# Reshaping a nanobody against an Mrr-like N-terminal domain

The starting design was a 117-residue nanobody, modelled against a patch of helix and loop on a bacterial protein, the restriction system protein Mrr-like N-terminal domain-containing protein. Nothing here was measured in an experiment: all structures and binding effects are computational predictions.

Target sequence: MNSKPNRITESKIGIAALRIMASRPSGEATVHRIKKEMPNYVNLTSEDREQSETRPNEEMWEQQVRNLKSHAATEGNIFCEGFADTPRKGVYKITTAGRSHLRGMGY

Starting nanobody: QVQLVESGGGLVQAGDSLRLSCAASGRTFSINVMGWFRQAPGKERERVASIDLREGLTDYADSVKGRFTISRDNAKRTLYLQMNTLKPEDTAVYYCAAWAGLGRIYWGQGTQVTVSS

Here is the predicted structure of the unmutated complex.
Amino acid sequence: MNSKPNRITESKIGIAALRIMASRPSGEATVHRIKKEMPNYVNLTSEDREQSETRPNEEMWEQQVRNLKSHAATEGNIFCEGFADTPRKGVYKITTAGRSHLRGMGY
Amino acid sequence: QVQLVESGGGLVQAGDSLRLSCAASGRTFSINVMGWFRQAPGKERERVASIDLREGLTDYADSVKGRFTISRDNAKRTLYLQMNTLKPEDTAVYYCAAWAGLGRIYWGQGTQVTVSS
């Protein structure tokens, strides 16, 4: 079901999340920080800012940030491809493969 | 255009060690990172360890830190995984992976590691 053609893709959310992680000296970023910084890395549309399907106090793009982890079995997902890990609850950490991938994209 | 062939798997007892090897052949000049994943029956594939081929930096999953060591032999284009103090929960098919530019990942066929109590 395709509801909104102007929504940011999970792939773009994933790349931005890796960039946020890489900006941290440790390579780690909390999910909270990733959400806070995300608007600085991507263009969010009015469709992206509609109410989350699963939480009344979130926007759809925030749901997509949470979905990065819940979709970790999906080909192309940053966790599936080995670009990031979850070292503990609520924390994402970029791997050496993730850093190499960003470098290849020009970041 | 890159082939990866794993070897060194087998049946061992808890506490034993094994060393896995992954031979890379073909057009390997584009490979920037190599590593190991594993998949146990009924579970999702998970990253075990990886190494940046340019800088030598390594990463490990928390579940294997201190027990497993990833390394490489540049002359032979071979990746190793030294697995010490094996546990039954390490039982899985282990896959070699190579990350090339533009997001391409090459996979080996896998080698079975079985750790009995």
């Amino acid at each position: 079901m395709n509801s909104k053609p102007n929504r940011i893709t999970e792939s773009k959310i994933g790349i931005a999340a890796l960039r946020i992680m890489a900006s941290r000296p440790s390579g780690e970023a909390t999910v909270h920080r990733i959400k806070k910084e995300m608007p600085n890395y991507v263009n969010l549309t009015s469709e992206d800012r509609e109410q989350s399907e699963t939480r009344p106090n979130e926007e759809m793009w925030e749901q997509q940030v949470r979905n990065l982890k819940s979709h970790a079995a999906t080909e192309g997902n940053i966790f599936c491809e080995g670009f990031a890990d979850t070292p503990r609850k609520g924390v994402y950490k970029i791997t050496t493969a993730g850093r190499s991938h960003l470098r290849g994209m020009g970041y | 255009q890159v082939q990866l062939v794993e070897s060194g798997g087998g049946l061992v007892q808890a506490g034993d060690s094994l060393r896995l090897s992954c031979a890379a052949s073909g057009r390997t000049f584009s490979i920037n990172v190599m590593g190991w994943f594993r998949q146990a029956p009924g579970k999702e594939r998970e990253r075990v360890a990886s190494i940046d081929l340019r800088e030598g930096l390594t990463d490990y999953a928390d579940s294997v830190k201190g027990r497993f060591t990833i390394s490489r032999d540049n002359a032979k284009r071979t990746l190793y995984l030294q697995m010490n103090t094996l546990k039954p929960e390490d039982t899985a098919v282990y896959y070699c992976a190579a990350w090339a530019g533009l997001g391409r990942i090459y996979w080996g066929q896998g080698t079975q590691v079985t750790v009995s109590s």

Residues are numbered sequentially along each chain, without an antibody numbering scheme.

The nanobody's CDR2 gathered around target Thr96. Ser50 hydrogen-bonded to that threonine, Asp52 rested against it, and Asp59 hydrogen-bonded to both its side chain and its backbone. In CDR1, Val33 lay against target Ala97. In CDR3, Trp99 bonded to the backbone of target Glu81 and leaned on target Phe83 and Ala97, while Ile105 also met that glutamate. The framework took part too, notably through a salt bridge from Arg47 to target Asp85.

Each candidate was made from the best design so far, called the parent.

## CDR2 and CDR1 around target Thr96 and Ala97

The first candidate put tyrosine in place of the nanobody's Arg54, glutamine in place of Leu57, isoleucine in place of Asp59 and leucine in place of Ile105. Its predicted binding outlook was strongly negative, and the parent was kept. The model could not place it reliably on the target. Removing Arg54 might have eased repulsion from target Arg103, but isoleucine cannot make the aspartate's hydrogen bonds to target Thr96. With four substitutions together, none could be singled out.

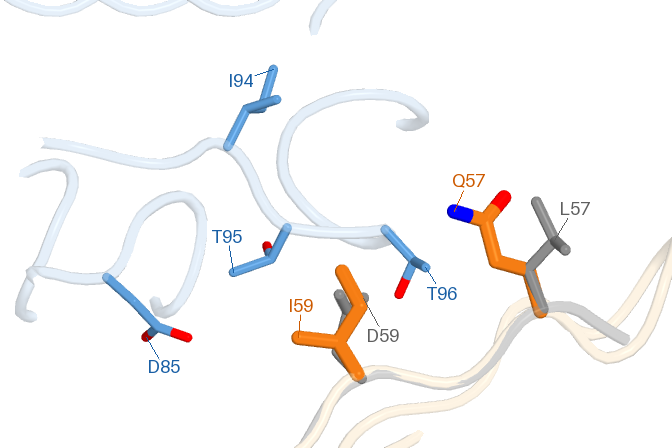
Isoleucine in place of Asp59 and glutamine in place of Leu57, laid onto the parent's pose, with old side chains gray, new ones orange and target Asp85, Ile94, Thr95 and Thr96 blue. In every panel, a dashed line is a polar contact in that particular model; the text follows the consensus of the predictions, so the two can differ.

Glutamate alone in place of Asp59 ranked far below the parent in the prediction. The aspartate had nestled against target Thr95 and Thr96 while bonding to the latter, whereas the candidate had no dependable pose. Glutamate keeps the charge and adds one methylene group, which suggests that those hydrogen bonds depended on the side chain's exact reach.

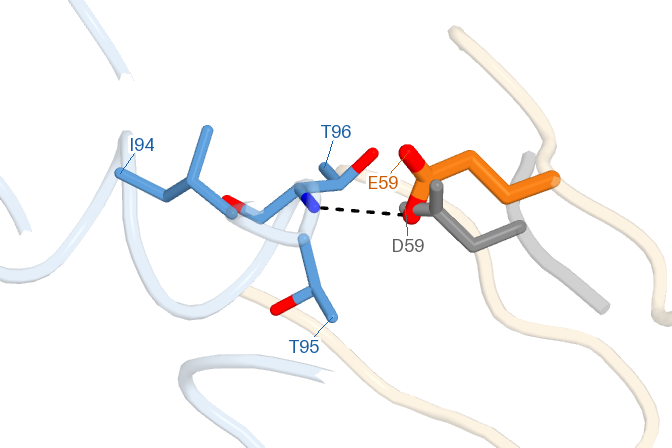
Glutamate in place of Asp59, beside target Ile94, Thr95 and Thr96.

With isoleucine in place of Ser30, binding was expected to weaken sharply. This CDR1 serine had made no lasting contact with the target, yet the candidate could not be docked with confidence. The contacts do not explain the loss, although a branched, nonpolar side chain might have disturbed the loop.

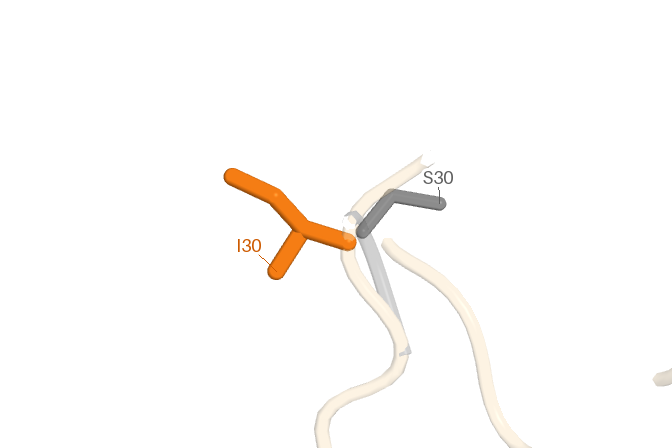
Isoleucine in place of Ser30, with no target residue near enough to draw.

Arginine in place of Val33 greatly reduced predicted binding. The valine had sat against target Ala97, and no convincing complex emerged with arginine. A small nonpolar contact of this kind probably left little room for a long, charged side chain.

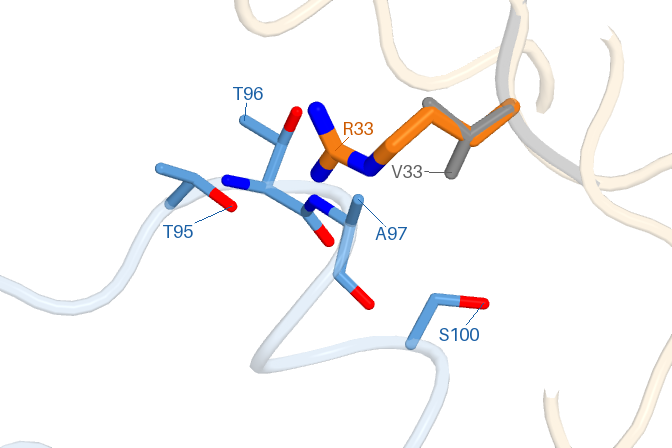
Arginine in place of Val33, laid onto the parent's pose near target Thr95, Thr96, Ala97 and Ser100.

For methionine in place of Ser50, together with lysine in place of Arg104, the predicted outlook was positive. The serine's hydrogen bond to target Thr96 gave way to packing across target Thr95, Thr96 and Ala97. Methionine is flexible and largely nonpolar, which plausibly suits the methyl groups of threonine and alanine. Neither residue at binder position 104 made steady contact, so Met50 seems the likelier cause, though it was not tested alone.

Elsewhere, binder Glu55 gained a salt bridge to target Arg103. Binder Phe37 lost its contact with target Gly82, and binder Asp59 lost its packing but kept its hydrogen bonds. This candidate became the parent, carrying both substitutions forward.

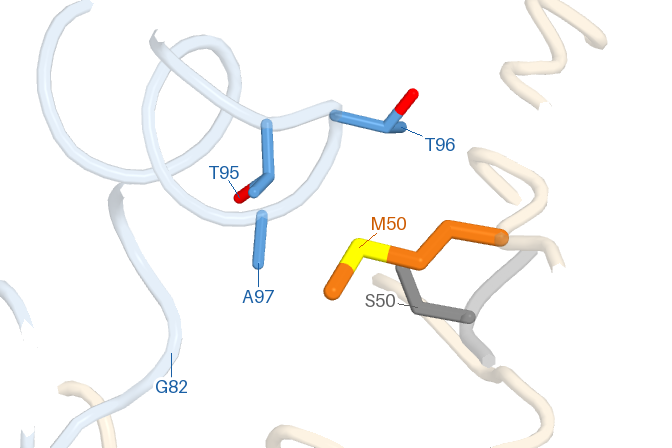
Methionine in place of Ser50, with target Gly82, Thr95, Thr96 and Ala97.

## CDR3 and the flanks at target Glu81 and Arg103

The next candidate had leucine in place of Asn32, histidine in place of Val33, aspartate in place of Glu55 and glutamate in place of Ile105. The computation put it far below the parent and gave it no trustworthy pose. Histidine may have crowded the valine's spot against target Thr96 and Ala97, and the shorter aspartate may have struggled to reach target Arg103. The new glutamate also put a negative charge where isoleucine had touched target Glu81. Any of these could have contributed.

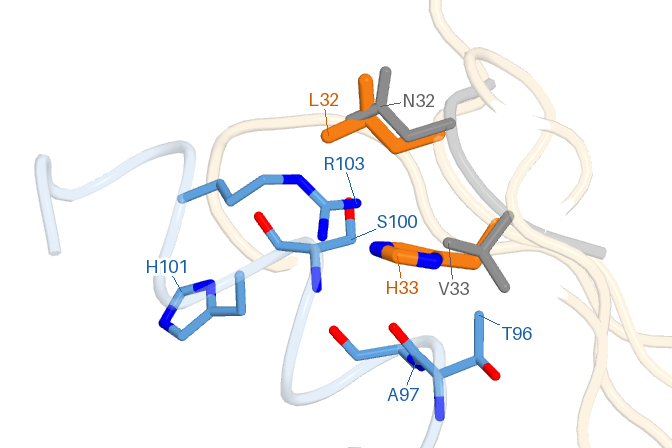
Histidine in place of Val33 and leucine in place of Asn32, laid onto the parent's pose near target Thr96, Ala97, Ser100, His101 and Arg103.

With glycine in place of Asp52 and leucine in place of Ile105, the hold on the target was predicted to weaken greatly. In this parent, Asp52 formed a salt bridge with target Arg103, and Ile105 lay against target Glu81. The candidate found no settled position. Glycine removes the charge and loosens the backbone, making it the more drastic change, but the leucine could not be cleared of blame.

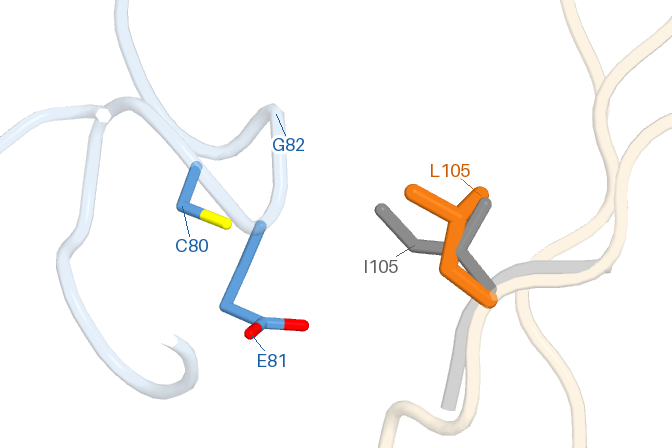
Leucine in place of Ile105, laid onto the parent's pose beside target Cys80, Glu81 and Gly82.

Aspartate in place of Leu102 improved predicted binding. Neither side chain at this CDR3 position touched the target steadily, but nearby binder Trp99 gained packing against target Gly82 and Phe83. The benefit may therefore have been indirect, with a polar residue favoring a loop shape that presented the tryptophan better. Asp102 was carried forward in the new parent.

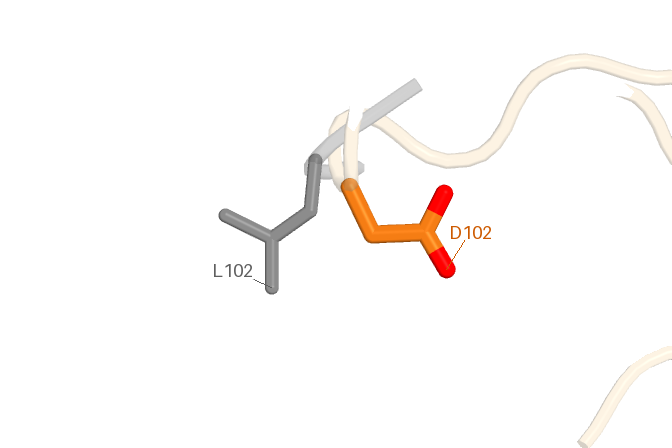
Aspartate in place of Leu102, with no target residue close enough to show.

## The loops along the target's Thr96 to Arg103 stretch

Glutamine in place of Asn32, paired with threonine in place of Asp59, had a strongly negative computed outlook. Asn32 had only grazed target Ser100, whereas Asp59 had bonded to target Thr96. The candidate could not be placed reliably. Threonine is neutral and has less reach than aspartate, so losing those bonds is the more plausible explanation.

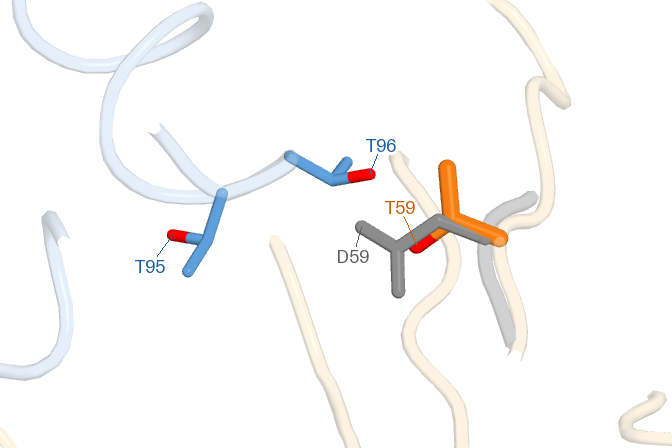
Threonine in place of Asp59, laid onto the parent's pose by target Thr95 and Thr96.

Another candidate combined proline in place of Ile51, glycine in place of Asp52, isoleucine in place of Thr58 and asparagine in place of Gly103. The prediction ranked it far beneath the parent, with no clear binding arrangement. Binder Ile51 and Thr58 had only brushed target Thr96, and binder Gly103 had lightly met target Glu81, Phe83 and His101. Losing Asp52 removed a salt bridge to target Arg103, and proline next to glycine may also have distorted CDR2.

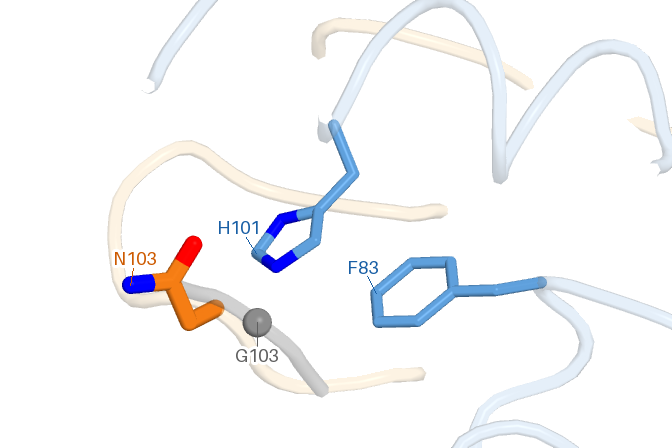
Asparagine in place of binder Gly103, laid onto the parent's pose near target Phe83 and His101.

With isoleucine in place of both Asn32 and Val33, threonine in place of Asp52 and serine in place of Gly103, binding was expected to fall steeply. No reliable pose was found. Binder Asn32 and Gly103 had made only glancing contacts, so suspicion falls on the lost charge opposite target Arg103, or on the extra bulk against target Thr96 and Ala97. This candidate could not separate those effects.

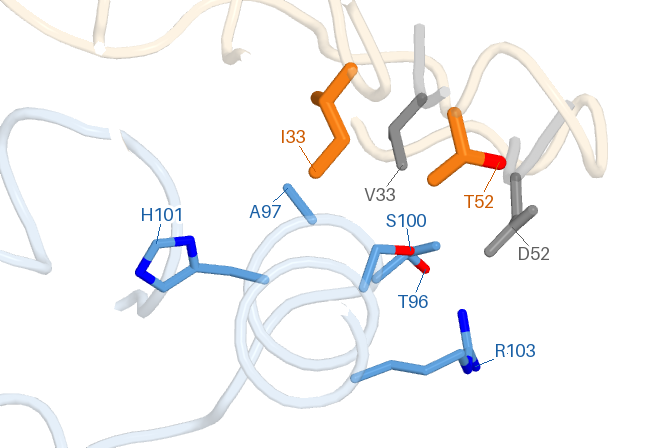
Isoleucine in place of Val33 and threonine in place of Asp52, with target Thr96, Ala97, Ser100, His101 and Arg103.

Threonine in place of Asn32, valine in place of Glu55, methionine in place of Leu57 and asparagine in place of Lys104 together improved modelled binding. Where Leu57 had merely skimmed target Thr96, Met57 packed against target Arg99, whose long side chain offers a nonpolar stretch below its charged tip. Thr32 grazed target Ser100 as the asparagine had.

The gain came despite several apparent costs. The salt bridge from Glu55 to target Arg103 shrank to a faint touch by valine, and one that Lys104 had by then formed with target Glu75 disappeared. Binder Trp99 lost its packing on target Phe83, and binder Asp62 came near the like-charged target Glu28. The methionine contact may have outweighed all this, since exposed salt bridges often contribute little, but no candidate isolated it. All four substitutions passed into the new parent.

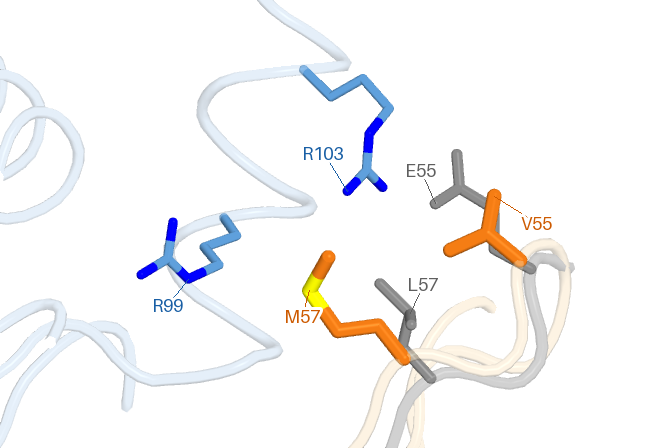
Methionine in place of Leu57 and valine in place of Glu55, with target Arg99 and Arg103.

## Binder position 59 and target Thr96

For glutamate in place of Asp59 with phenylalanine in place of Ile105, the predicted outlook was very poor. The parent's residues had bonded to target Thr96 and rested on target Glu81, respectively, and the candidate had no convincing fit. The aromatic ring may have mattered, but this glutamate alone had been enough to undo an earlier parent.

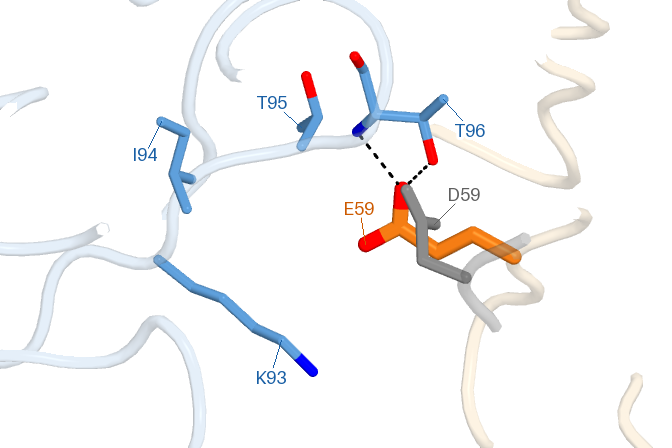
Glutamate in place of Asp59, with target Lys93, Ile94, Thr95 and Thr96.

Glutamine alone in place of Asp59 was computed to fall far below the parent. The hydrogen bonds to target Thr96 gave way to an uncertain pose. Glutamine can form such bonds, but it is longer than aspartate and uncharged, so polarity alone was apparently not enough.

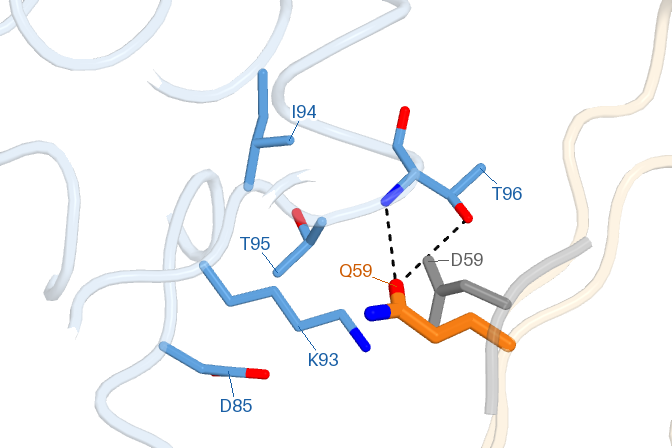
Glutamine in place of Asp59, with target Asp85, Lys93, Ile94, Thr95 and Thr96.

With methionine in place of Ile51 and asparagine in place of Asp59, binding was predicted to weaken severely. The model again failed to settle on a complex. Asparagine nearly matches aspartate in size, so the result hints that the bonds to target Thr96 needed the carboxylate as well as the short reach. However, Ile51, which scarcely touched that threonine, may have helped support CDR2.

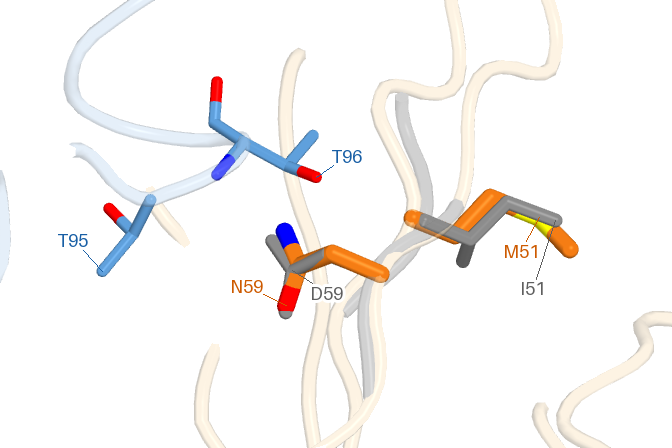
Asparagine in place of Asp59 and methionine in place of Ile51, laid onto the parent's pose by target Thr95 and Thr96.

## The base of CDR2, positions 50 to 52

Isoleucine in place of Val33, valine in place of both Met50 and Ile51, and glycine in place of Asp52 greatly reduced predicted binding. The nanobody adopted a different pose, with Ile33 against target Asn40 and Tyr41, Gly52 just brushing target Asn40, and neither new valine in steady contact. Giving up both the methionine's packing and the salt bridge to target Arg103 may have left too little to hold the original site.

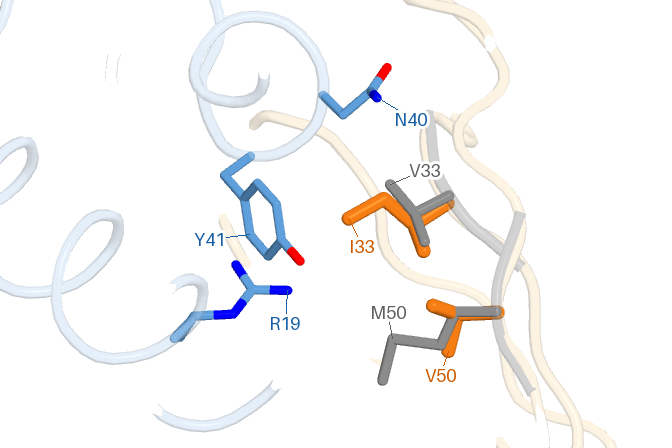
Isoleucine in place of Val33 and valine in place of Met50, with the parent laid onto the candidate's pose near target Arg19, Asn40 and Tyr41.

Histidine alone in place of Met50 had a strongly negative predicted outlook. Methionine had spread across target Thr95, Thr96 and Ala97, whereas histidine gave no dependable pose. Because the small, polar serine had been tolerated here, the trouble probably lay more in the rigid ring's shape than in its polarity.

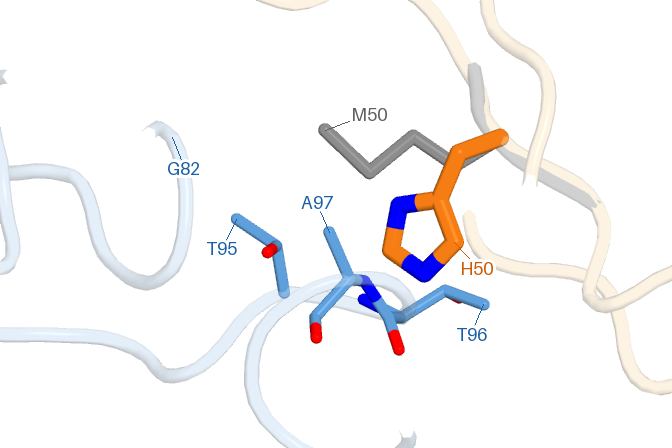
Histidine in place of Met50, laid onto the parent's pose near target Gly82, Thr95, Thr96 and Ala97.

Asparagine alone in place of Asp52 ranked far below the parent in the computation. The salt bridge to target Arg103 vanished, leaving only faint contact with that arginine and target Thr96. Binder Glu44 gained a salt bridge to target Lys69, and binder Trp99 regained its packing on target Phe83, but these did not compensate. Since the side chain hardly changed in size, its negative charge was probably what mattered.

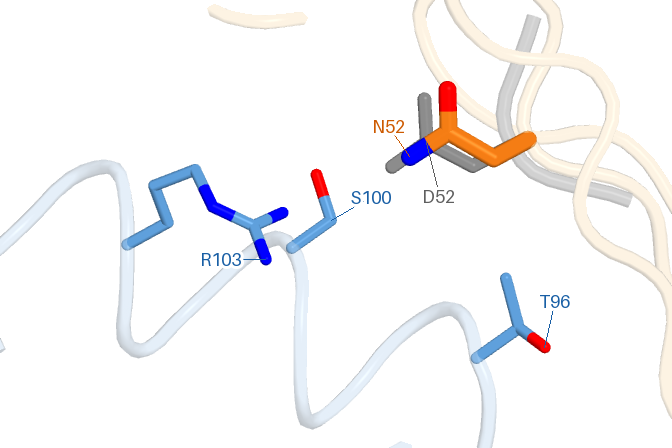
Asparagine in place of Asp52, with target Thr96, Ser100 and Arg103.

## The whole interface

The best design overall carried Thr32, Met50, Val55, Met57, Asp102 and Asn104. It was predicted to bind far better than the starting nanobody, and its interface was modelled with confidence.

Final nanobody: QVQLVESGGGLVQAGDSLRLSCAASGRTFSITVMGWFRQAPGKERERVAMIDLRVGMTDYADSVKGRFTISRDNAKRTLYLQMNTLKPEDTAVYYCAAWAGDGNIYWGQGTQVTVSS

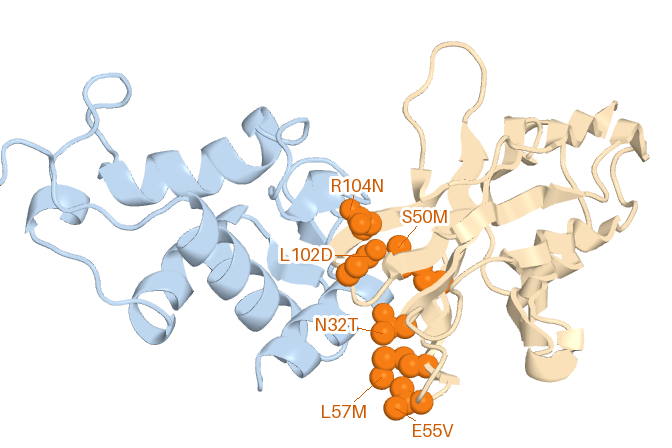
The whole final complex, with the target pale blue, the nanobody pale orange and the side chains that differ from the start as orange spheres.

The predictions favor a binder with two precisely placed aspartates: Asp59 to hydrogen-bond with the side chain and backbone of target Thr96, and Asp52 to pair with target Arg103. Around them they favor nonpolar packing, from a compact Val33 and a flexible Met50 over the target's Thr95 to Ala97 segment, and perhaps from Met57 against target Arg99. Binder Trp99 and Ile105 held the edge at target Glu81, and framework Arg47 kept its salt bridge to target Asp85, though none of these three was tested alone.

The predictions argue against lengthening Asp59, neutralizing either aspartate, or putting arginine at binder position 33 or histidine at 50. The salt bridges from binder positions 55 and 104 appeared expendable, at least alongside other substitutions. Positions with no steady contact also deserve care: the predictions favor aspartate over leucine at binder position 102, and strongly favor serine over isoleucine at 30.